# Designing a nanobody against a MarR-type protein

A lone tryptophan stands out among the alanines, leucines and charged residues of a helical site on our target, an HTH marR-type domain-containing protein from Pseudonocardiaceae. The binder is a 125-residue nanobody with three binding loops, CDR1 to CDR3. All structures and binding effects described here are computed predictions rather than measurements.

Target sequence: MSHPDPAETLRLLSMAKREASHRMEEALRAVGADIDRWRVLSLLVARGGCPMNVVAEHALLLAPKCSKLVDRMVAANLVLRRPDDLDRRRVLIFASARGREALTRWDAAVDEVGAQLAELLGEDAAVLDAVLRRLASGARSDPAASRTAG

Starting nanobody: QVQLVESGGGSVQAGGSLRLSCAASGTEVYIKNMGWFRQAPGKEREGVAALLVGGGRTYYADSVKGRFTVSLDNAKNTVYLQMNSLKPEDTALYYCAASFSYFLGALGPEPYAYWGQGTQVTVSA

Co-folded model of the target and the binder:
Amino acid sequence: MSHPDPAETLRLLSMAKREASHRMEEALRAVGADIDRWRVLSLLVARGGCPMNVVAEHALLLAPKCSKLVDRMVAANLVLRRPDDLDRRRVLIFASARGREALTRWDAAVDEVGAQLAELLGEDAAVLDAVLRRLASGARSDPAASRTAG
Amino acid sequence: QVQLVESGGGSVQAGGSLRLSCAASGTEVYIKNMGWFRQAPGKEREGVAALLVGGGRTYYADSVKGRFTVSLDNAKNTVYLQMNSLKPEDTALYYCAASFSYFLGALGPEPYAYWGQGTQVTVSA
């Protein structure tokens, strides 16, 4: 097989990210959402209350941008802030009841995009997920920590 | 946080049917993918069937297509696996799995974060 060209590989990765992001943004816009808010609510509903730094890391946002986003989401009654009962120096971000209801609709739009991409990739979809997880974790992730939740 | 409890396993003769259930508790809504996996003695765990909760789209391993059907009862927060025309090769411990994160390879086990304890299915010749 031909040798991979690292510059072309990185270019293709950028193009793939651009295409996937466009499809996601379009679908979420149709239901009144965007990728950033969807990521924040997805995390909070799945894990419960999270401090701002955890939210920012998950949403792939720098702290100032994440803080502004959370402020807007609080104003829209999608999330709320509460002191951490275990460490009062921390404030936790939670999904509100309205935020949980919104996420249900937003997830339906995201699932449709995911189905389109999975159909395009066929059997390669699982391979792509595995490769991307390896790239995102650097050398490798700790499988035991990743598999146990709850 | 999320507990998955499988039921419906048992022994059946080849050609028979079983329906497995997986009840999810400890979560309000946010299972995005549900999957059924199985592991026979001495073999690796393999994906059997999966369902994308939001869109309802289903996926099946080639070995079970046309014989197995996955479905969801939203009101009971329960996923079912209807297994028809069972073969001795279907004998395995069957696991329900769930993910709150979206991922593309629905029959791949690695992205699933929550797993049940398993229910045994035994198919005699």

Numbering runs sequentially along each chain, without an antibody scheme. Each trial mutates the running best and is compared with it.

## Trial 1: Y30S, G54D and Y102F

What happens with one mutation in each loop?

Result: The design ranks worse. Originally, binder Tyr30 rests on target Val45 and Leu103, Gly54 lies near Ala108 and Asp111, and Tyr102 meets Asp111 and Gly114. The variant has no reliable pose. Losing a ring, losing a hydroxyl or placing an acid beside Asp111 could each contribute.

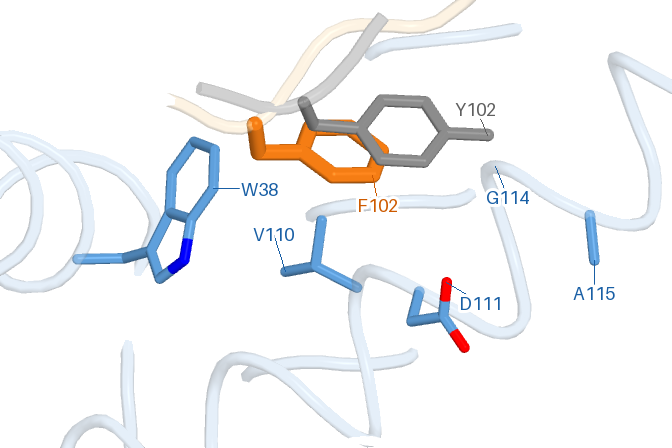
Y102F near target Val110, Asp111 and Gly114, with the old side chain gray, the new one orange and target residues blue, as in all close-ups. Throughout, dashed lines are the polar contacts of just the one model drawn; a bond that most other predictions lack is treated as absent in the text.

## Trial 2: G54N, R57V and L104I

How do two CDR2 mutations fare alongside a leucine isomer in CDR3?

Result: The modelled interface deteriorates. Binder Arg57 had touched target Ala115, while Leu104 lay against Gly114 and Leu117 and hydrogen-bonded to Asp129 through its backbone. Valine shortens the reach at 57 and asparagine adds bulk at 54, but the new pose is too uncertain to identify a cause.

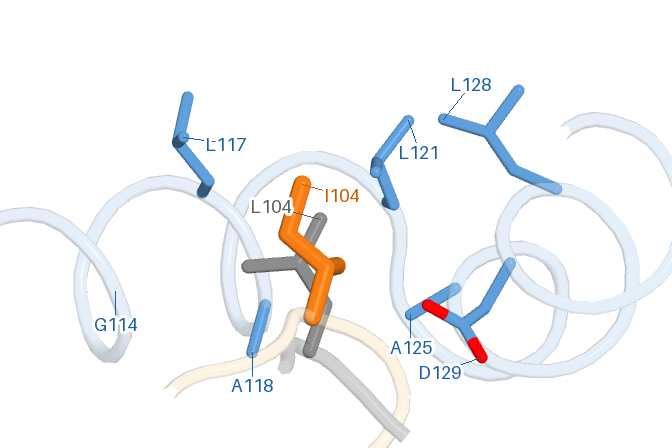
L104I beside target Gly114, Leu117 and Asp129.

## Trial 3: E28S

Does CDR1 need this glutamate?

Result: The mutation is predicted to be harmless, with no gain either. Binder Glu28 only grazes target Arg100, so its charge may contribute little. Serine's contacts cannot be placed reliably, and the starting design stays.

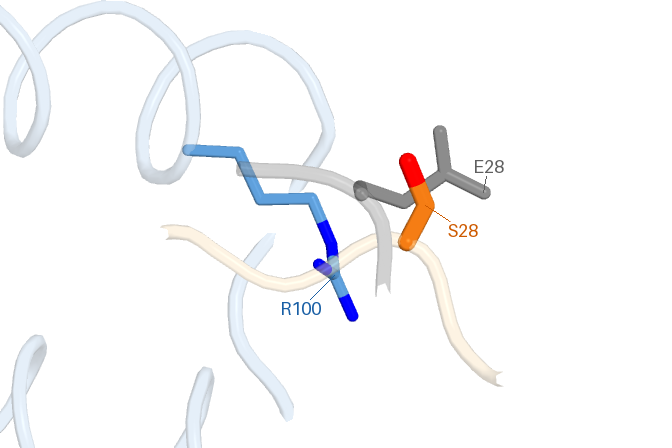
E28S overlaid on the earlier pose, near target Arg100.

## Trial 4: Y30F, F100Y and L104R

What if two rings trade a hydroxyl and CDR3 gains an arginine?

Result: The combination is predicted to be damaging. It alters the binder side chains facing target Val45 and Leu103 (position 30), Ala46 (100) and Leu117 (104). Arginine may suit that last, nonpolar neighbour poorly, though no dependable pose confirms this.

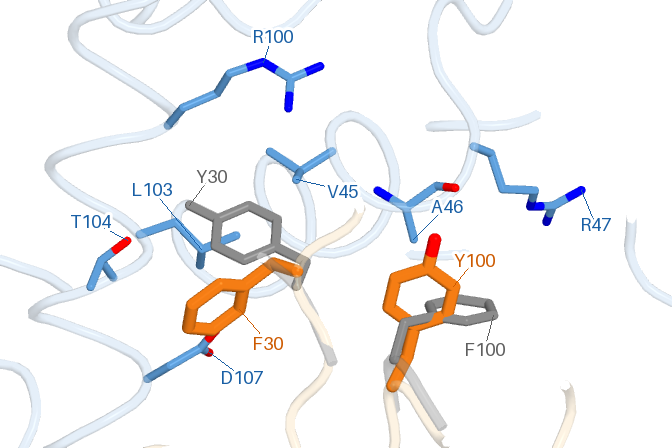
Y30F and F100Y overlaid on the earlier pose, near target Val45, Ala46 and Leu103.

## Trial 5: L104I

What does this mutation do alone?

Result: It ranks about the same, and leucine stays. Isoleucine offers similar hydrophobic bulk for target Gly114 and Leu117, although its placement is unresolved. This suggests that the CDR2 mutations had a part in the loss in trial 2.

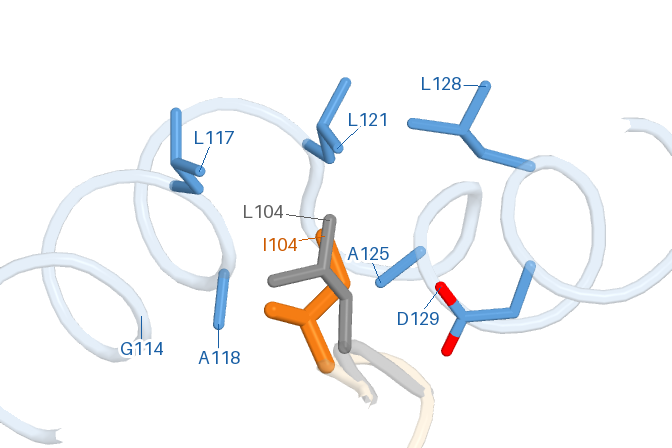
L104I near target Gly114, Leu117 and Leu121.

## Trial 6: L104H

Can histidine take the same position?

Result: Histidine is predicted to be harmful. A flat, polar ring may be a poorer match than leucine for target Gly114 and Leu117, but there is no trustworthy pose to check.

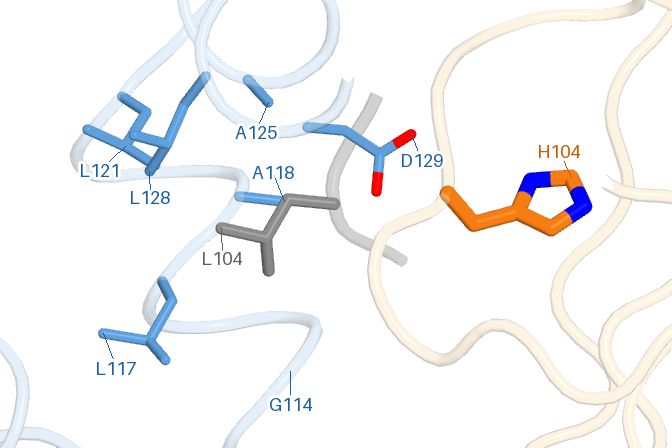
L104H near target Gly114, Leu117 and Asp129.

## Trial 7: S101W

What happens when a small CDR3 serine becomes tryptophan?

Result: The modelled interface improves, giving a new running best. Binder Ser101 had no stable contact, whereas Trp101 spreads across target Ser42, Leu43, Ala46 and His58. Its broad double ring probably covers surface that serine could not reach. Next door, binder Tyr102 leaves target Gly114, settles against Asp107 and hydrogen-bonds to that residue's backbone.

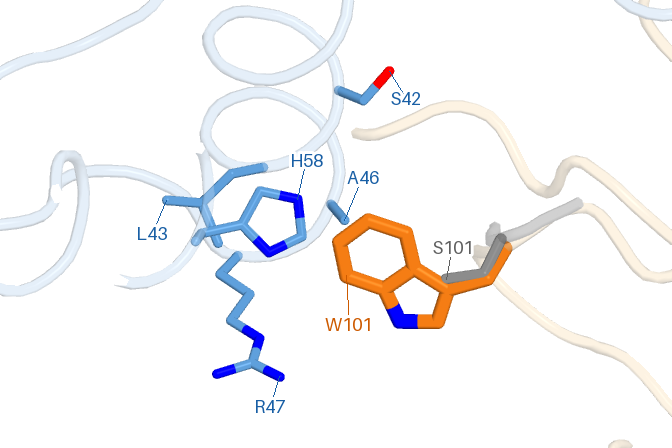
S101W among target Ser42, Leu43, Ala46 and His58.

## Trial 8: L104I

Does isoleucine behave the same way with Trp101 present?

Result: This time it ranks worse. Leucine's contacts with target Gly114, Leu117 and Asp129 give way to an uncertain pose. Isoleucine branches closer to the backbone, so its fit may depend on how the rest of the loop sits.

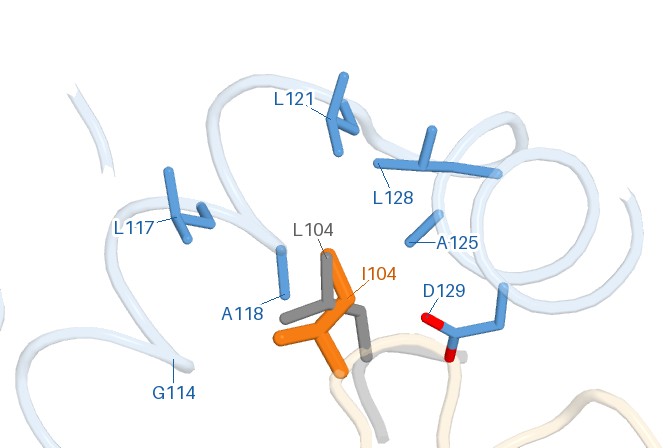
L104I facing target Gly114, Leu117 and Asp129.

## Trial 9: L52Y, G54A and F100V

What comes of enlarging two CDR2 residues and shrinking one in CDR3?

Result: The set is predicted to be advantageous, and all three carry forward. Binder Tyr52 keeps leucine's contact with target Asp111, Ala54 presses against Asp107 where glycine only brushed it, and Val100 still reaches Ala46. Binder Tyr102 also gains contact with Asp111. Alanine's methyl may fill a small gap, but no mutation can be credited separately.

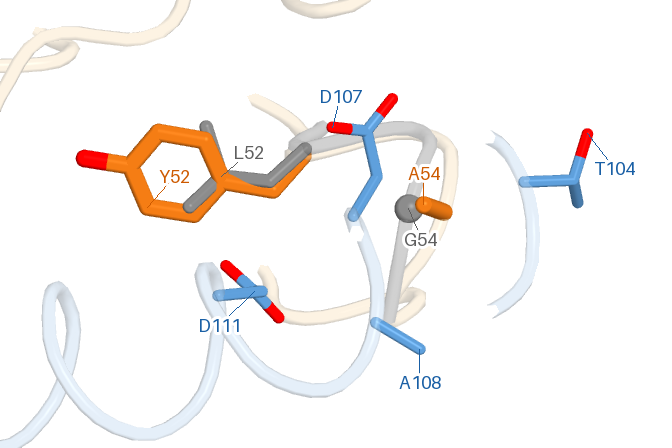
G54A and L52Y near target Asp107, Ala108 and Asp111.

## Trial 10: G108S

Does replacing this CDR3 glycine with serine matter?

Result: The design ranks better and becomes the running best. Both binder residues merely skim target Ala126, so the contacts do not explain the gain. Serine might restrict the loop's flexibility.

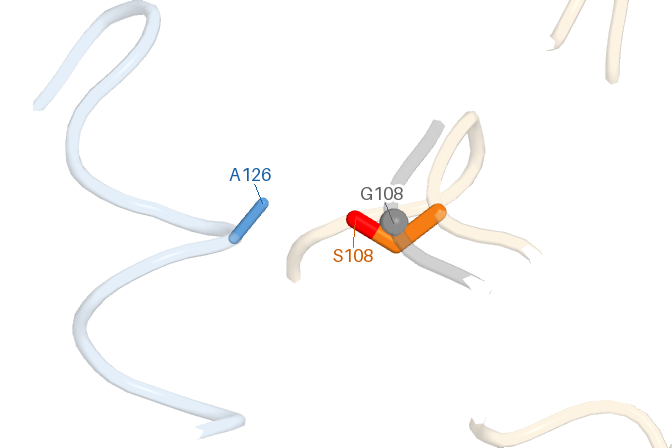
G108S near target Ala126.

## Trial 11: V29I, G55I and L104I

How does an isoleucine in every loop fare?

Result: The modelled interface deteriorates. Binder position 29 still has no stable contact. Ile55 leans on target Ala108 and Asp111, which glycine hardly reached, while Ile104 loosens leucine's hold on Gly114 and Leu117. Binder Tyr30, Tyr102 and Ser108 gain contacts, but these apparently cannot offset the looser fit or a greasy side chain beside an aspartate.

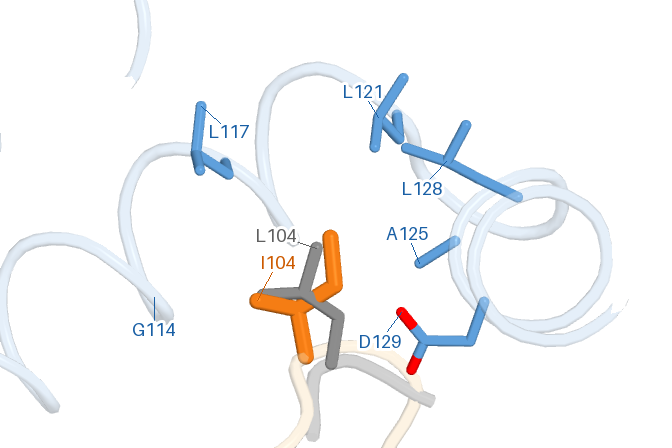
L104I near target Gly114, Leu117 and Ala125.

## Trial 12: W101F

Will a smaller aromatic ring serve in CDR3?

Result: The variant ranks far worse. Binder Phe101 retains target Ala46 but loses Ser42, Leu43 and His58. New contacts elsewhere, including a salt bridge from binder Arg57 to target Glu112, do not rescue it. With serine also ranking below tryptophan, this patch seems to need the larger ring.

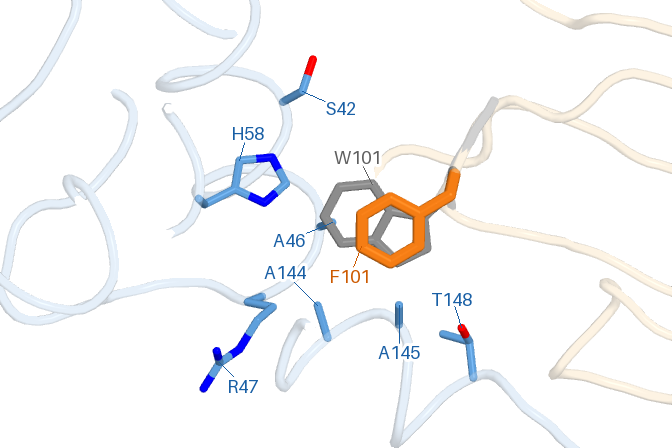
W101F near target Ser42, Ala46 and His58.

## Trial 13: Y30R, Y59R and G105D

What follows from adding a charge to each loop?

Result: The trio is predicted to be severely damaging, and no reliable pose emerges. Binder Tyr30 had covered target Val45, Arg100 and Leu103, so arginine there could face charge repulsion. Binder Tyr59 and Gly105 had lightly touched target alanines (115 and 118, and 125 and 126, respectively), which cannot pair with a charge.

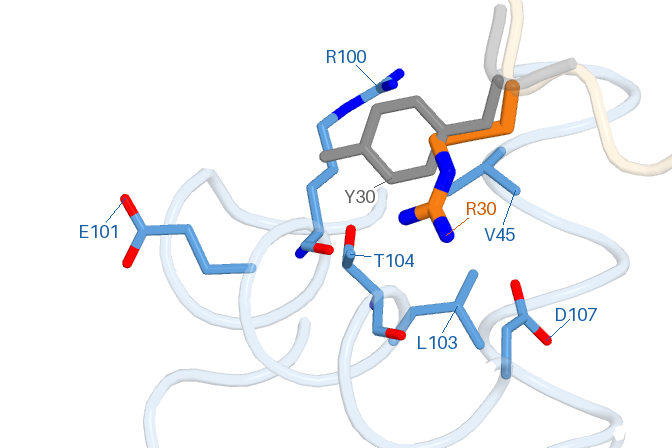
Y30R overlaid on the earlier pose, near target Val45, Arg100 and Leu103.

## Trial 14: G55S

What does a small polar side chain do in CDR2?

Result: Serine is predicted to be tolerated, without enough change to replace the running best. Binder Ser55 touches and hydrogen-bonds to target Asp111, which glycine only approached. The bond may do little more than repay the cost of displacing water.

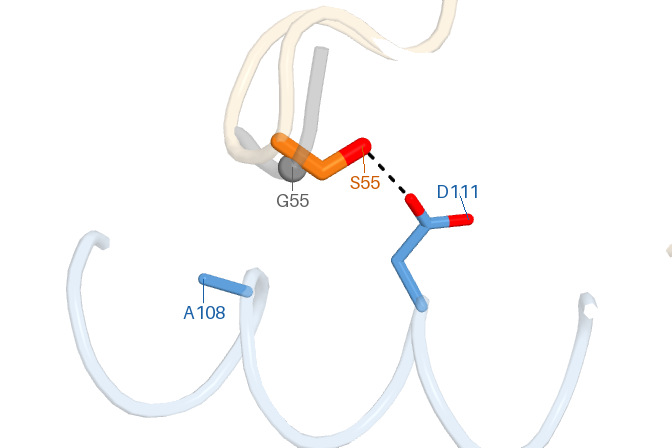
G55S beside target Ala108 and Asp111.

## Trial 15: Y59F, L104Y and P111V

How does the design respond to losing a hydroxyl, gaining a ring and replacing a proline?

Result: The modelled interface deteriorates sharply, leaving the pose uncertain. Binder Tyr59 had been peripheral, but Leu104 sat against target Gly114 and Leu117, and binder Pro111 against target Arg133. Tyrosine may be too bulky at 104, and removing proline may loosen CDR3.

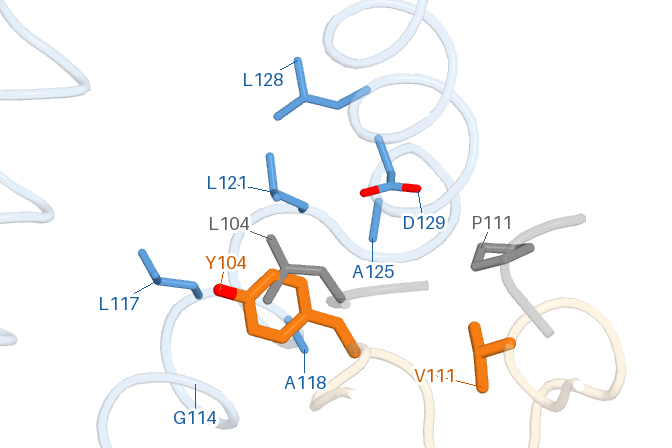
L104Y and P111V, shown with target Gly114, Leu117 and Asp129.

## Trial 16: Y30A

Can CDR1 do without its tyrosine ring?

Result: Alanine is predicted to be very harmful. Binder Tyr30 spanned target Val45, Arg100 and Leu103, while Ala30 scarcely reaches Val45. The salt bridge from binder Arg57 to target Glu112 appears again without compensating. This single mutation points to the tyrosine as an anchor.

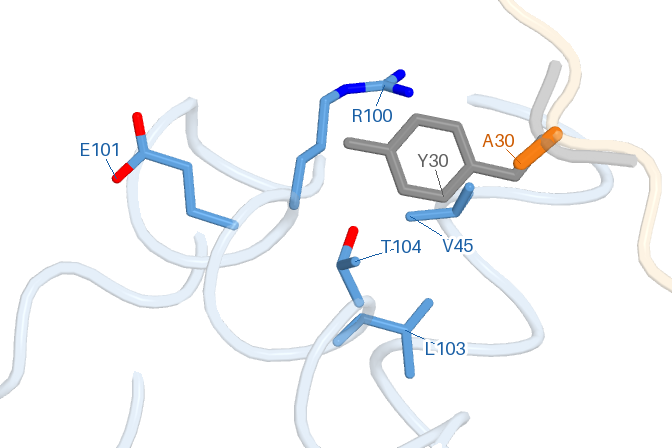
Y30A near target Val45, Arg100 and Leu103.

## Trial 17: G55S, L104I and G105A

What happens when two familiar mutations join an alanine in CDR3?

Result: The modelled interface improves, and all three enter the running best. Binder Ser55 again hydrogen-bonds to target Asp111. Ile104 keeps Gly114 and trades Leu117 for Ala125, while Ala105 nestles against Ala125 and Ala126, which glycine only skirted. Binder Glu28 loses a backbone hydrogen bond with target Arg100.

Neither G55S nor L104I helped alone. The new methyl may complement isoleucine on this nonpolar surface, but G105A is never tested separately.

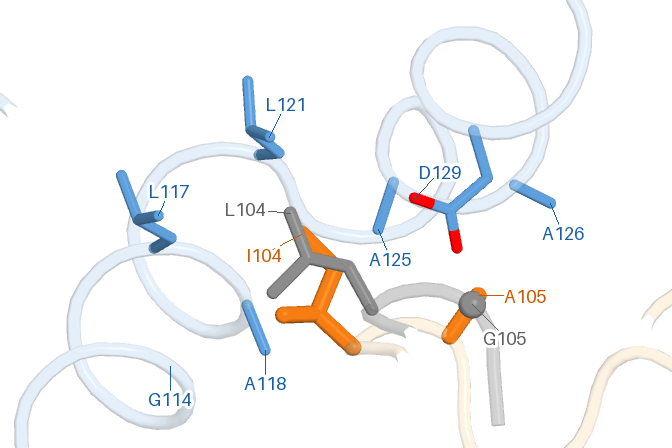
L104I and G105A near target Gly114, Ala125 and Ala126.

## Trial 18: Y30N, S55D and Y59D

How do an amide in CDR1 and two acids in CDR2 fare?

Result: The design ranks far worse, with no dependable pose. Binder Tyr30 had combined contact with target Val45 and Leu103 with hydrogen bonds to Thr104 and Asp107, a span asparagine probably cannot match. Asp55 puts a negative charge where serine bonded to target Asp111, and Asp59 adds another near Ala115 and Ala118.

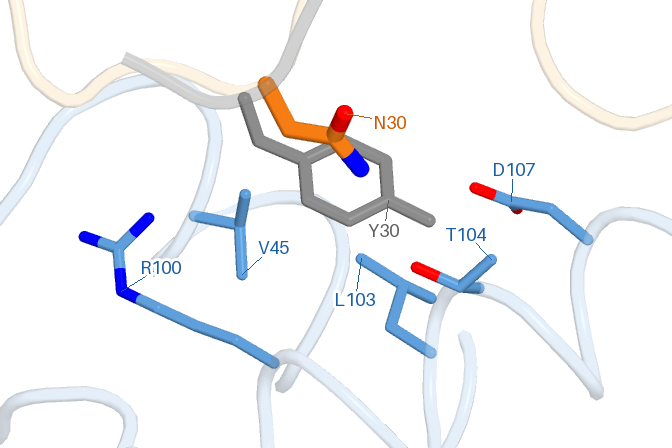
Y30N near target Val45, Leu103, Thr104 and Asp107.

## The overall best design

The design from trial 17 ranks far better than the start and has a confidently predicted interface. It carries L52Y, G54A, G55S, F100V, S101W, L104I, G105A and G108S.

Final nanobody: QVQLVESGGGSVQAGGSLRLSCAASGTEVYIKNMGWFRQAPGKEREGVAALYVASGRTYYADSVKGRFTVSLDNAKNTVYLQMNSLKPEDTALYYCAASVWYFIAALSPEPYAYWGQGTQVTVSA

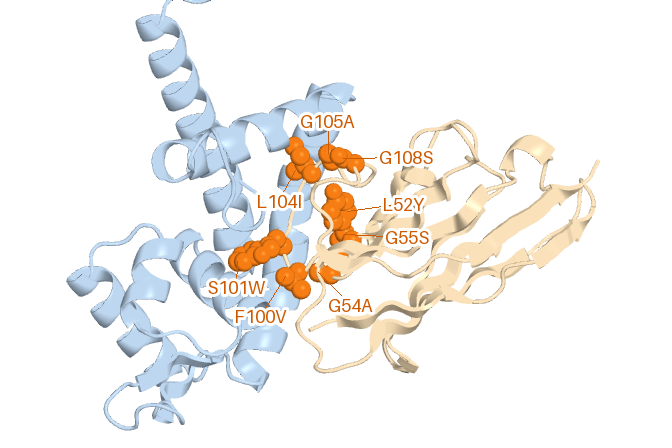
The final complex, with the target pale blue, the binder pale orange and side chains that differ from the start as orange spheres.

## What this target wants from a binder

The predictions favor two aromatic anchors: binder Trp101 over target Leu43, Ala46 and His58, and binder Tyr30 over Val45 and Leu103, with hydrogen bonds to Thr104 and Asp107. Shrinking either alone causes a large predicted loss.

The target's acidic stretch is met by hydrogen-bond donors and positive charges. In the final model, binder Lys32 forms a salt bridge with target Asp107 and a hydrogen bond with Ser42, while Arg57 pairs with Asp111 and Glu112. Binder Ser55 and Tyr102 hydrogen-bond to Asp111, and Tyr52 rests against it.

Elsewhere, the predictions favor compact nonpolar side chains, though these arrived in groups: binder Ala54 against target Thr104, Asp107 and Ala108, Val100 against Ala46, and Ile104 with Ala105 along Gly114, Ala125 and Ala126. Serine is preferred to glycine at binder position 108, for unclear reasons.

The models argue against histidine at binder position 104, and against assuming that leucine and isoleucine are interchangeable there. More tentatively, since the evidence comes from combined mutations, they discourage arginine or tyrosine at 104, acids at 54 and 55, and charges facing the target's alanines.